A binder for this site has to cover a stretch of aromatic and aliphatic side chains displayed on helices, while also accommodating a neighboring loop with charged groups and exposed backbone. The target is a mitochondrial import inner membrane translocase subunit from Colletotrichum, and the binder is a 67-residue minibinder that meets it with two helices. All structures and outcomes here are computed, and none is a laboratory measurement.

Target sequence: MDALTKTEEAQLQQRLQKRQVKEFMNLFGNLVDHCFVSCIDDFTSKSLSSRETGCITRCVQKQMFSQQRLSERFQEHNAQMTAQMQGQ

Starting binder: SELERLQKEELQLAIKEIAEVIGLTKAAIAEGPPAWKKVEDKFSERTLKLFALKQKVDAAAEEEANN

Co-folded model of the target and the binder:
């Protein structure tokens, strides 16, 4: 913390949270797009069939495993940044 | 463990929220441009709901790493 004032610390934390929200919205949107293209082939109905719902479930499960690994990497990075700033 | 419980909740919520957004998108294709704003609003709402749960997962993971 020897380089940051309280105001600079608050601004850094806010920027980090905004970045995390933006990154998550991109990941969520990509997941929606991917599973839509993979699972939806009947555009004559406005609702999801049981088959389409099952396909989406499997698609989300597969993609969320990959997303969990990415989330763990961001957590490791943030922890490293915090430790460096505190002079550990 | 609390982390495993939260990860299961995150998966269940993601399945639900993504299926709902995909269903709205499918309906909007049939209805046309006025329906697109409804999809955009629901996308934002559901994304933020899931993000809040992901923050709890991340906090639980940090707690286990410090243990």
């Amino acid at each position: 913390m020897d380089a940051l004032t309280k105001t600079e610390e608050a601004q850094l934390q806010q920027r980090l949270q905004k970045r995390q929200v933006k990154e998550f919205m991109n990941l969520f949107g990509n997941l929606v797009d991917h599973c839509f293209v993979s699972c939806i082939d009947d555009f004559t109905s406005k609702s999801l069939s049981s088959r389409e719902t099952g396909c989406i479930t499997r698609c989300v499960q597969k993609q969320m495993f990959s997303q969990q690994r990415l989330s763990e990497r961001f957590q490791e990075h943030n922890a490293q940044m915090t430790a460096q700033m505190q002079g550990q | 463990s609390e982390l495993e419980r939260l990860q299961k909740e995150e998966l269940q919520l993601a399945i639900k929220e993504i299926a709902e957004v995909i269903g709205l998108t499918k309906a909007a294709i049939a209805e046309g441009p006025p329906a697109w704003k409804k999809v955009e609003d629901k996308f934002s709402e559901r994304t933020l709901k899931l993000f809040a749960l992901k923050q709890k997962v991340d906090a639980a993971a940090e707690e286990e790493a410090n243990n």

Each variant is built on the template, meaning the best design so far, and replaces it only by ranking higher. Substitutions always refer to the binder.

Against the starting template, p.Ile15Asn/p.Lys26Ser is predicted to make a far poorer binder. Binder Ile15 ordinarily rests on target Thr57, Val60 and Gln61, while binder Lys26 pairs with target Glu52 and hydrogen-bonds to the backbone of Asp42 and Ser47. Serine lacks both the reach and the charge for that role. The variant cannot be placed reliably on the target, however, and this comparison does not separate the two substitutions.

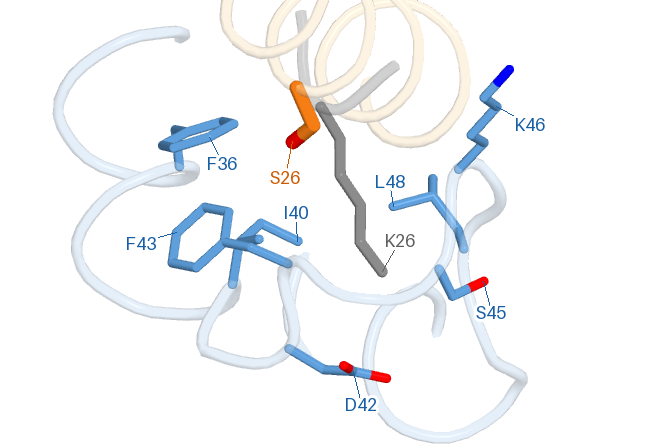
p.Lys26Ser is laid onto the template's pose near target Ile40, Asp42, Phe43 and Ser45, with the old side chain gray, the new one orange and target residues blue. In every panel, a dashed line is a polar contact in that particular model; some don't hold up in repeat predictions, and the text doesn't count them.

For p.Ala30Ile/p.Thr47Val, predicted binding shows a gain over the template. The larger Ile30 keeps alanine's contact with target Lys46 and also reaches target Phe43, while Val47, like threonine, lies against target Phe24, Met25 and Phe28. Binder Lys26 adds a hydrogen bond to the backbone of target Ser45. Fuller coverage of the loop may explain the gain, though neither substitution is tested alone. Both are carried forward.

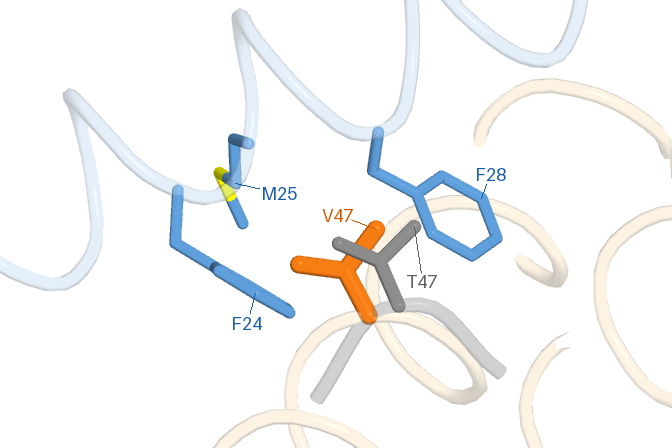
p.Thr47Val is shown with target Phe24, Met25 and Phe28.

The substitution set p.Lys54His/p.Val57His is predicted to underperform the template. Histidine at 54 touches target Phe24 just as lysine does, and position 57 has no lasting contact before or after. The contacts do not explain the loss, and the pair is dropped.

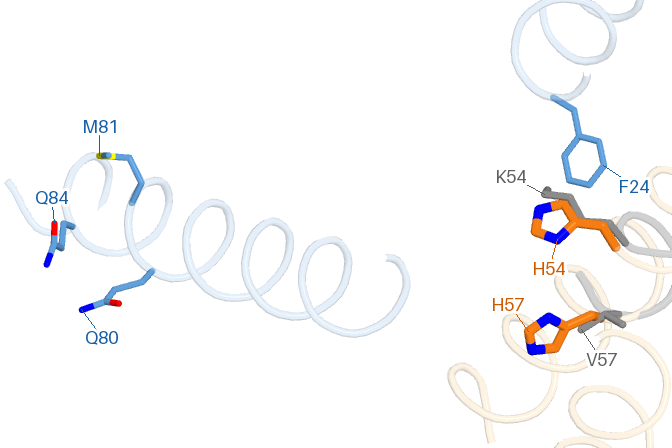
p.Lys54His/p.Val57His is shown with target Phe24, Gln80, Met81 and Gln84.

For p.Leu11Ile/p.Ala14Lys, the computed verdict is a roughly equivalent binder. Position 11 keeps target Met64 but gives up Gln61, while Lys14 extends beyond target Met64 to Leu31 and Val60. Lysine's methylene groups can serve as a nonpolar surface, which may be why it is tolerated here. The template stays.

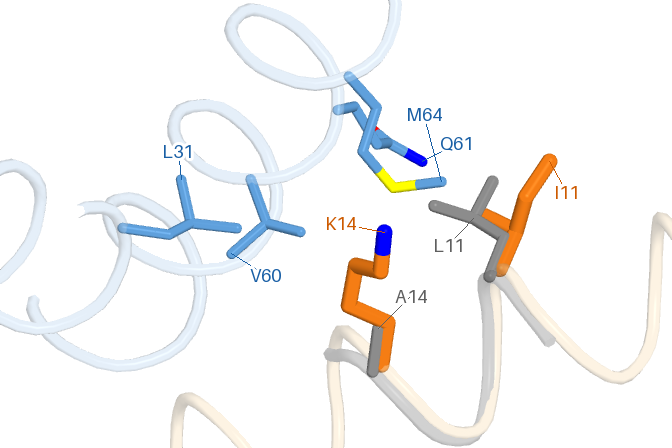
p.Leu11Ile/p.Ala14Lys is shown with target Leu31, Val60, Gln61 and Met64.

Against the template, p.Asp58Lys is predicted to leave binding about unchanged. Aspartate has no steady partner and lysine only grazes target Gln20, so this charge reversal probably lies too far toward the edge to matter. It is not kept.

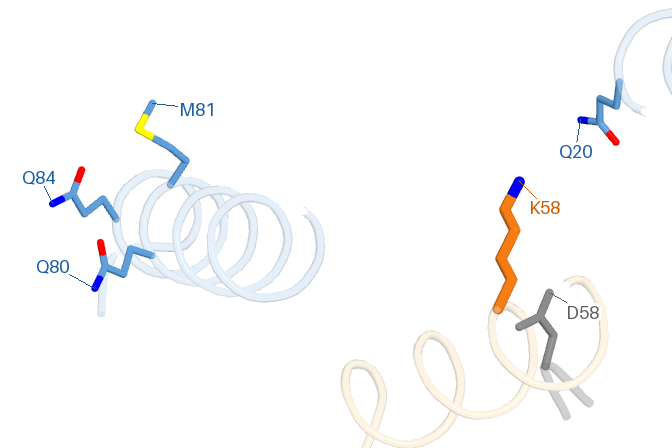
p.Asp58Lys is shown with target Gln20, Gln80, Met81 and Gln84.

With p.Ile18Thr/p.Val47Thr, modelled binding gains on the template. Binder Ile18 touches target Phe28, Leu31, Val32 and Val60, whereas the smaller threonine keeps only the two valines. Position 47 returns to its starting residue with the same partners. Elsewhere, binder Ala19 meets target Ile56 and binder Gln55 hydrogen-bonds to target Gln17, while binder Ile15 leaves target Gln61 and binder Glu17 leaves target Phe28. These shifts suggest that the helices settle differently. Both substitutions enter the template.

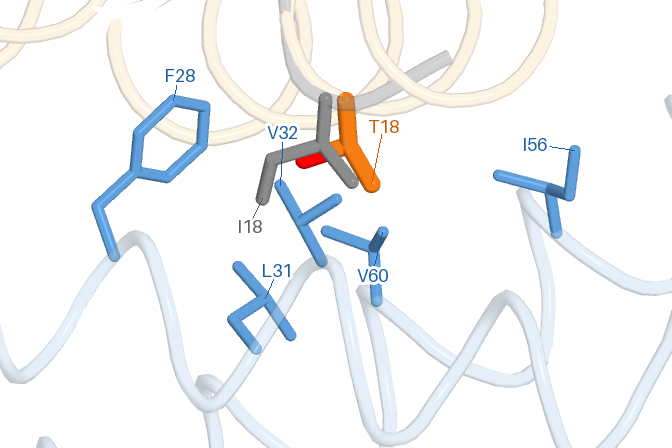
p.Ile18Thr is shown with target Phe28, Leu31, Val32, Ile56 and Val60.

The substitution p.Arg46Ser is predicted to outperform the template. On the binder's second helix, arginine makes no sustained target contact, but serine sits against target Phe28. Neighboring binder Thr47 meanwhile loses target Phe24 and Phe28. A short, uncharged side chain plausibly fits beside the aromatic ring more easily than a long, charged one. Ser46 is carried forward.

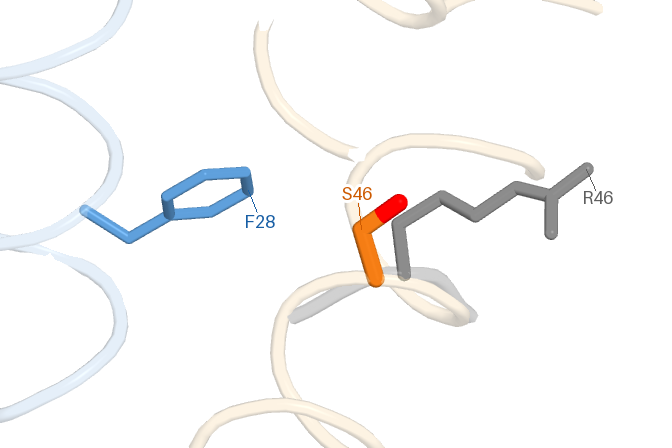
p.Arg46Ser is shown with target Phe28.

For p.Ala27Tyr/p.Ile29Met, the predicted verdict is a comparable binder. Tyrosine turns a glancing contact with target Lys46 into a fuller one, and methionine covers target Phe36 and Phe43 as isoleucine does. The nonpolar role of position 29 seems preserved, with no net advantage for the pair, so the template stands.

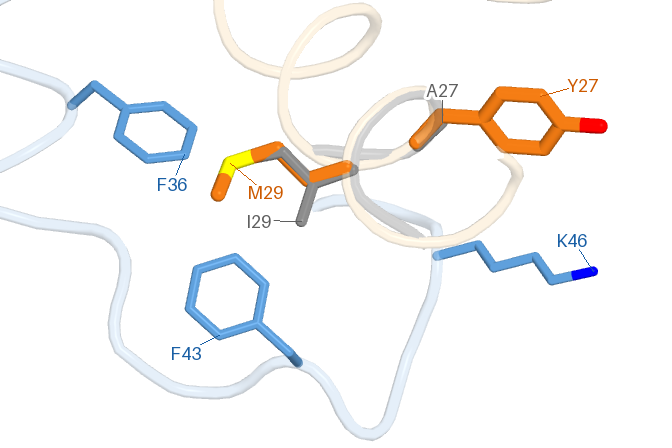
p.Ala27Tyr/p.Ile29Met is shown with target Phe36, Phe43 and Lys46.

Against the template, p.Ala14Trp/p.Thr47Phe is expected to leave binding much the same. Trp14 adds target Phe24, Leu27, Phe28 and Leu31 to Met64, and Phe47 adds target Val21 and Phe24 to Met25. However, binder Glu10 loses target Met64, and binder Phe51 loses target Gln17 and Gln20. The large rings may gain ground at their neighbors' expense, and neither is kept.

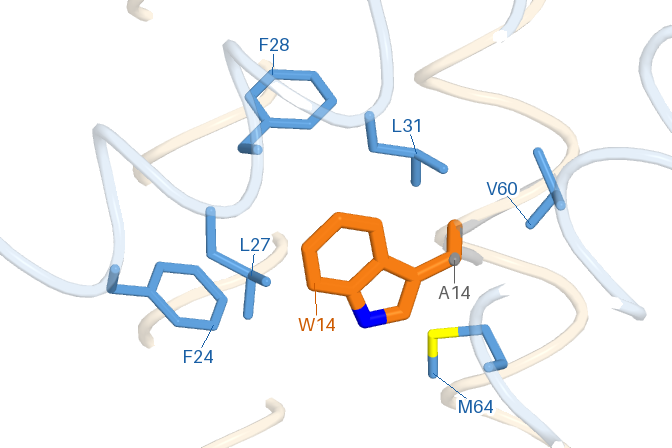
p.Ala14Trp is shown with target Phe24, Leu27, Phe28, Leu31 and Met64.

With p.Glu10Tyr/p.Thr25Gln, computed binding is near parity with the template. Tyrosine retains target Met64 and adds Phe24, while glutamine takes over threonine's contact with target Phe36. An extra aromatic contact thus need not improve a design, and the template is retained.

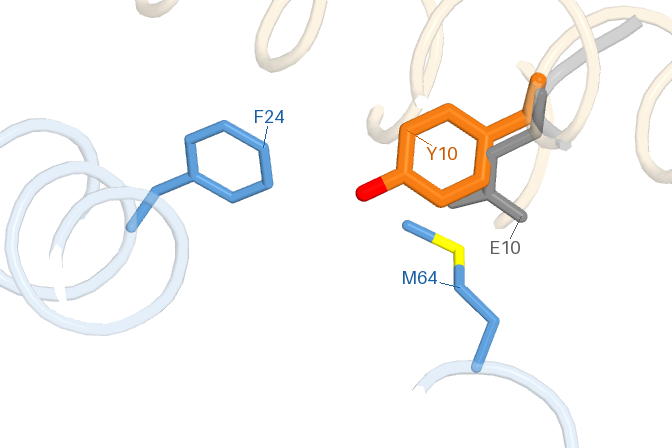
p.Glu10Tyr is shown with target Phe24 and Met64.

The set p.Thr25Arg/p.Gln55Lys is predicted to roughly match the template. Arg25 still lies on target Phe36 and adds a salt bridge to Asp33, while position 55 goes from brushing target Gln17 and Gln20 to brushing Gln17 alone. Pairing charges costs them some hydration, which may offset the attraction. Neither substitution is adopted.

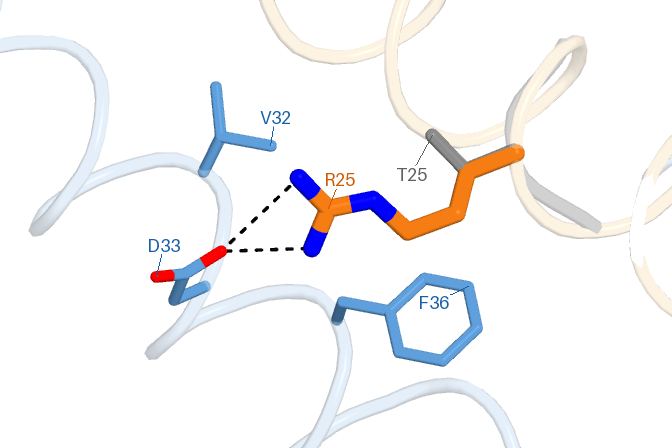
p.Thr25Arg is shown with target Val32, Asp33 and Phe36.

For p.Ile15Asn alone, the modelled verdict is an essentially equivalent binder, and the template stays. Asparagine keeps isoleucine's contacts with target Thr57 and Val60 despite its polarity. This points to the removal of binder Lys26 as the likelier cause of the first variant's large loss, although the template has changed in between.

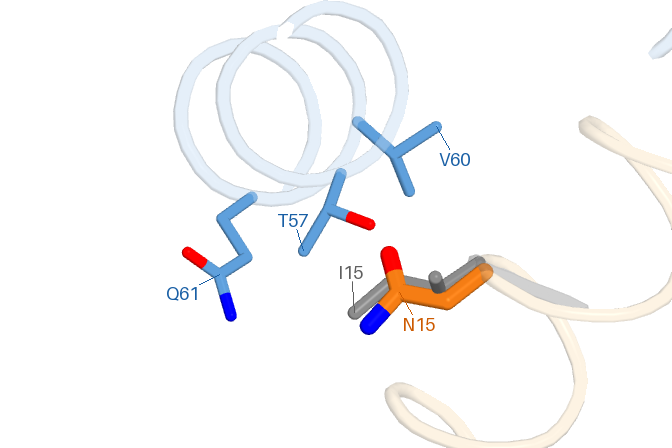
p.Ile15Asn is shown with target Thr57, Val60 and Gln61.

Against the template, p.Ala27Lys/p.Ser46Asn is predicted to make little difference. Lys27 lies more fully against target Lys46 than alanine does, and Asn46 preserves the contact with target Phe28. This fits the idea that binder position 46 suits a compact, neutral residue and need not be serine. The pair is set aside.

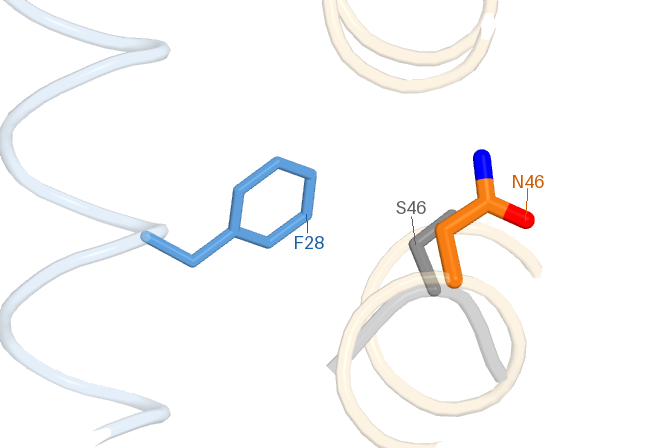
p.Ser46Asn is shown with target Phe28.

With p.Val21Ile, predicted binding is about level with the template. Both side chains touch target Phe28 and Val32, and binder Thr47 regains target Phe24. There appears to be room for an extra carbon but no clear reward, so valine remains.

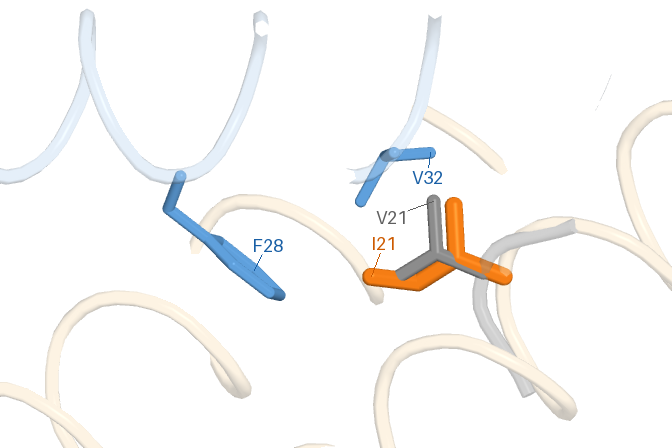
p.Val21Ile is shown with target Phe28 and Val32.

The set p.Ile29Thr/p.Phe51Tyr is computed to rank alongside the template. The smaller Thr29 keeps target Phe43 but loses Phe36. Tyr51 hydrogen-bonds to target Gln20 and stays on Val21 and Phe24, while losing Gln17. The effects may cancel, or both may be small, and the template is unchanged.

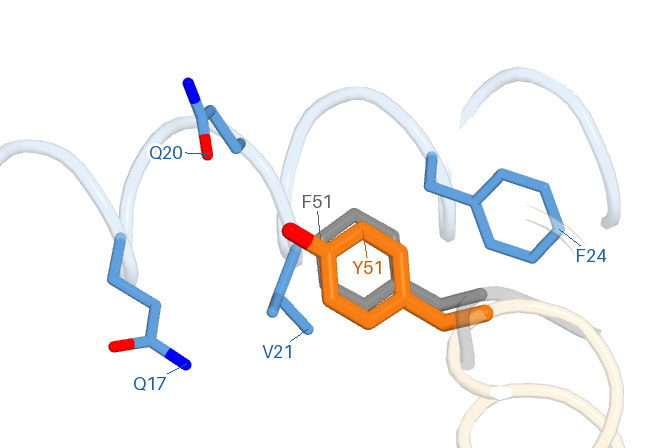
p.Phe51Tyr is shown with target Gln17, Gln20, Val21 and Phe24.

For p.Ile22Lys/p.Phe43Tyr, the predicted verdict is a severely impaired binder. Binder Ile22 nests among target Cys35, Phe36, Ile40 and Ile56. Lysine loses target Ile40 and hydrogen-bonds to the backbone of Val32 and Cys35. Binder Tyr43 keeps phenylalanine's partners and adds hydrogen bonds to the backbone of target Met25 and Gly29. The new bonds probably cannot repay the cost of placing a charge in a nonpolar pocket, though the tyrosine may also contribute. Both are discarded.

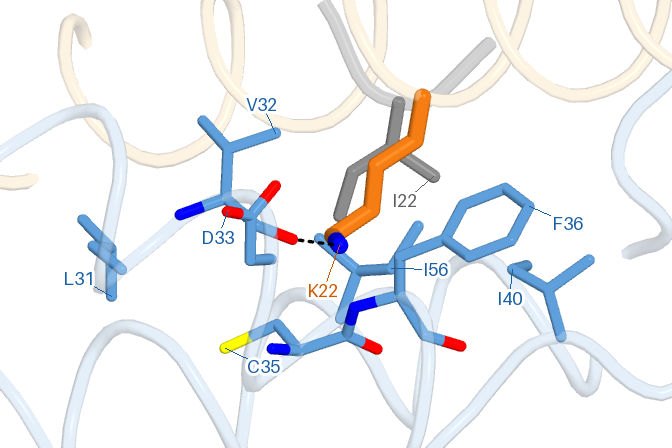
p.Ile22Lys is shown with target Val32, Cys35, Phe36, Ile40 and Ile56.

Against the template, p.Thr18Ser/p.Ala19Gly is predicted to give a similar binder. Where threonine rests on target Val32 and Val60, serine only skims these, along with Phe28 and Leu31. Position 19 stays in marginal contact with target Leu48 and Ile56, and binder Ile15 regains target Gln61. Bulk seems dispensable at the two substituted positions, but the template stands.

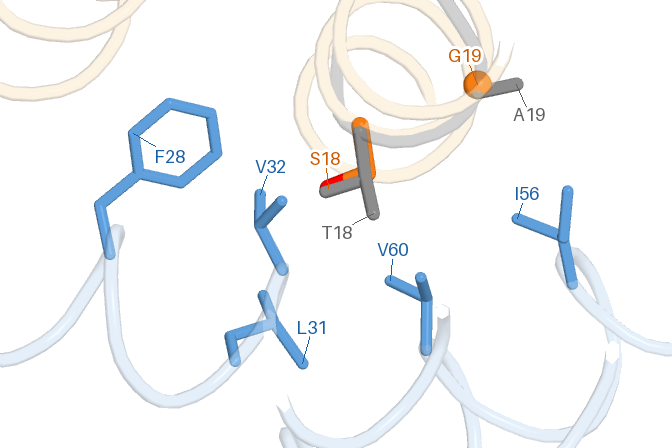
p.Thr18Ser/p.Ala19Gly is shown with target Phe28, Leu31, Val32, Ile56 and Val60.

With p.Thr25Trp/p.Ser44Lys, modelled binding is close to parity with the template. Tryptophan spreads from target Phe36 onto Val32 and Asp33, while position 44 has no steady partner in either form. Binder position 25 appears to accept very different side chains without favoring one. Neither substitution is kept.

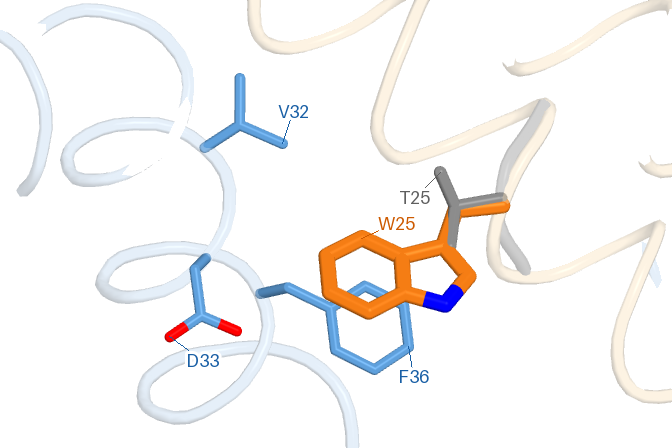
p.Thr25Trp is shown with target Val32, Asp33 and Phe36.

The substitution p.Leu50Ser is predicted to perform about as well as the template. Serine keeps target Phe24 but loses Phe28, and binder Thr47 picks up target Phe24, perhaps in compensation. Leucine stays in place.

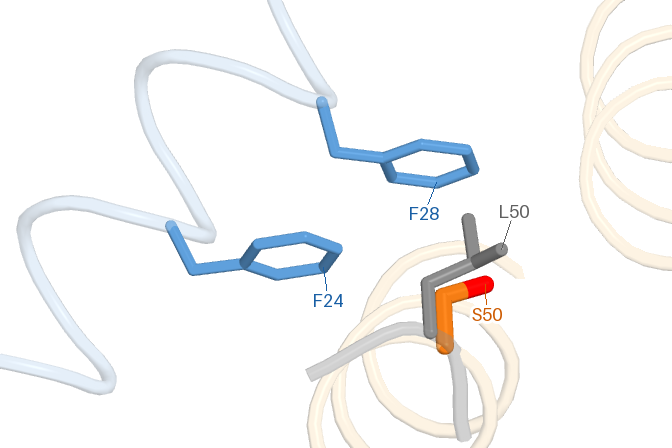
p.Leu50Ser is shown with target Phe24 and Phe28.

The best design overall is p.Ile18Thr/p.Ala30Ile/p.Arg46Ser relative to the start. Its interface is modelled with confidence, and it is predicted to bind far better than the starting design.

Final binder: SELERLQKEELQLAIKETAEVIGLTKAAIIEGPPAWKKVEDKFSESTLKLFALKQKVDAAAEEEANN

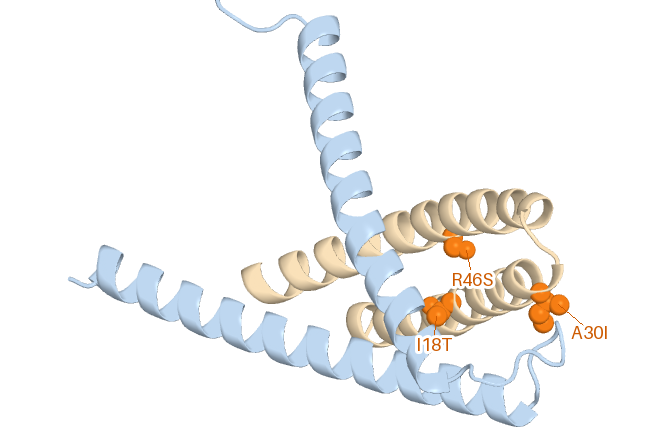
The final complex is shown with the target pale blue, the binder pale orange and the side chains of p.Ile18Thr/p.Ala30Ile/p.Arg46Ser as orange spheres.

On the binder's first helix, the predictions favor a nonpolar Ile22 in the pocket formed by target Cys35, Phe36, Ile40 and Ile56, and a long, positive Lys26 that reaches target Glu52 and the loop backbone. They also favor a branched hydrophobic residue at 30 against target Phe43 and Lys46, and a small residue at 18 facing target Val32 and Val60. Each of these preferences is inferred from paired substitutions.

On the second helix, the best-isolated preference is for a compact, neutral residue at 46 beside target Phe28. Binder Phe43, Leu50, Phe51 and Lys54 cover the surface around target Phe24 and Phe28, although position 50 tolerates serine. Larger side chains at binder positions 10, 14, 25 and 27 bring no predicted benefit in the combinations tried. What the predictions advise against is arginine at 46, the histidine pair at 54 and 57, and above all designs that put a charge at 22 or give up the lysine at 26.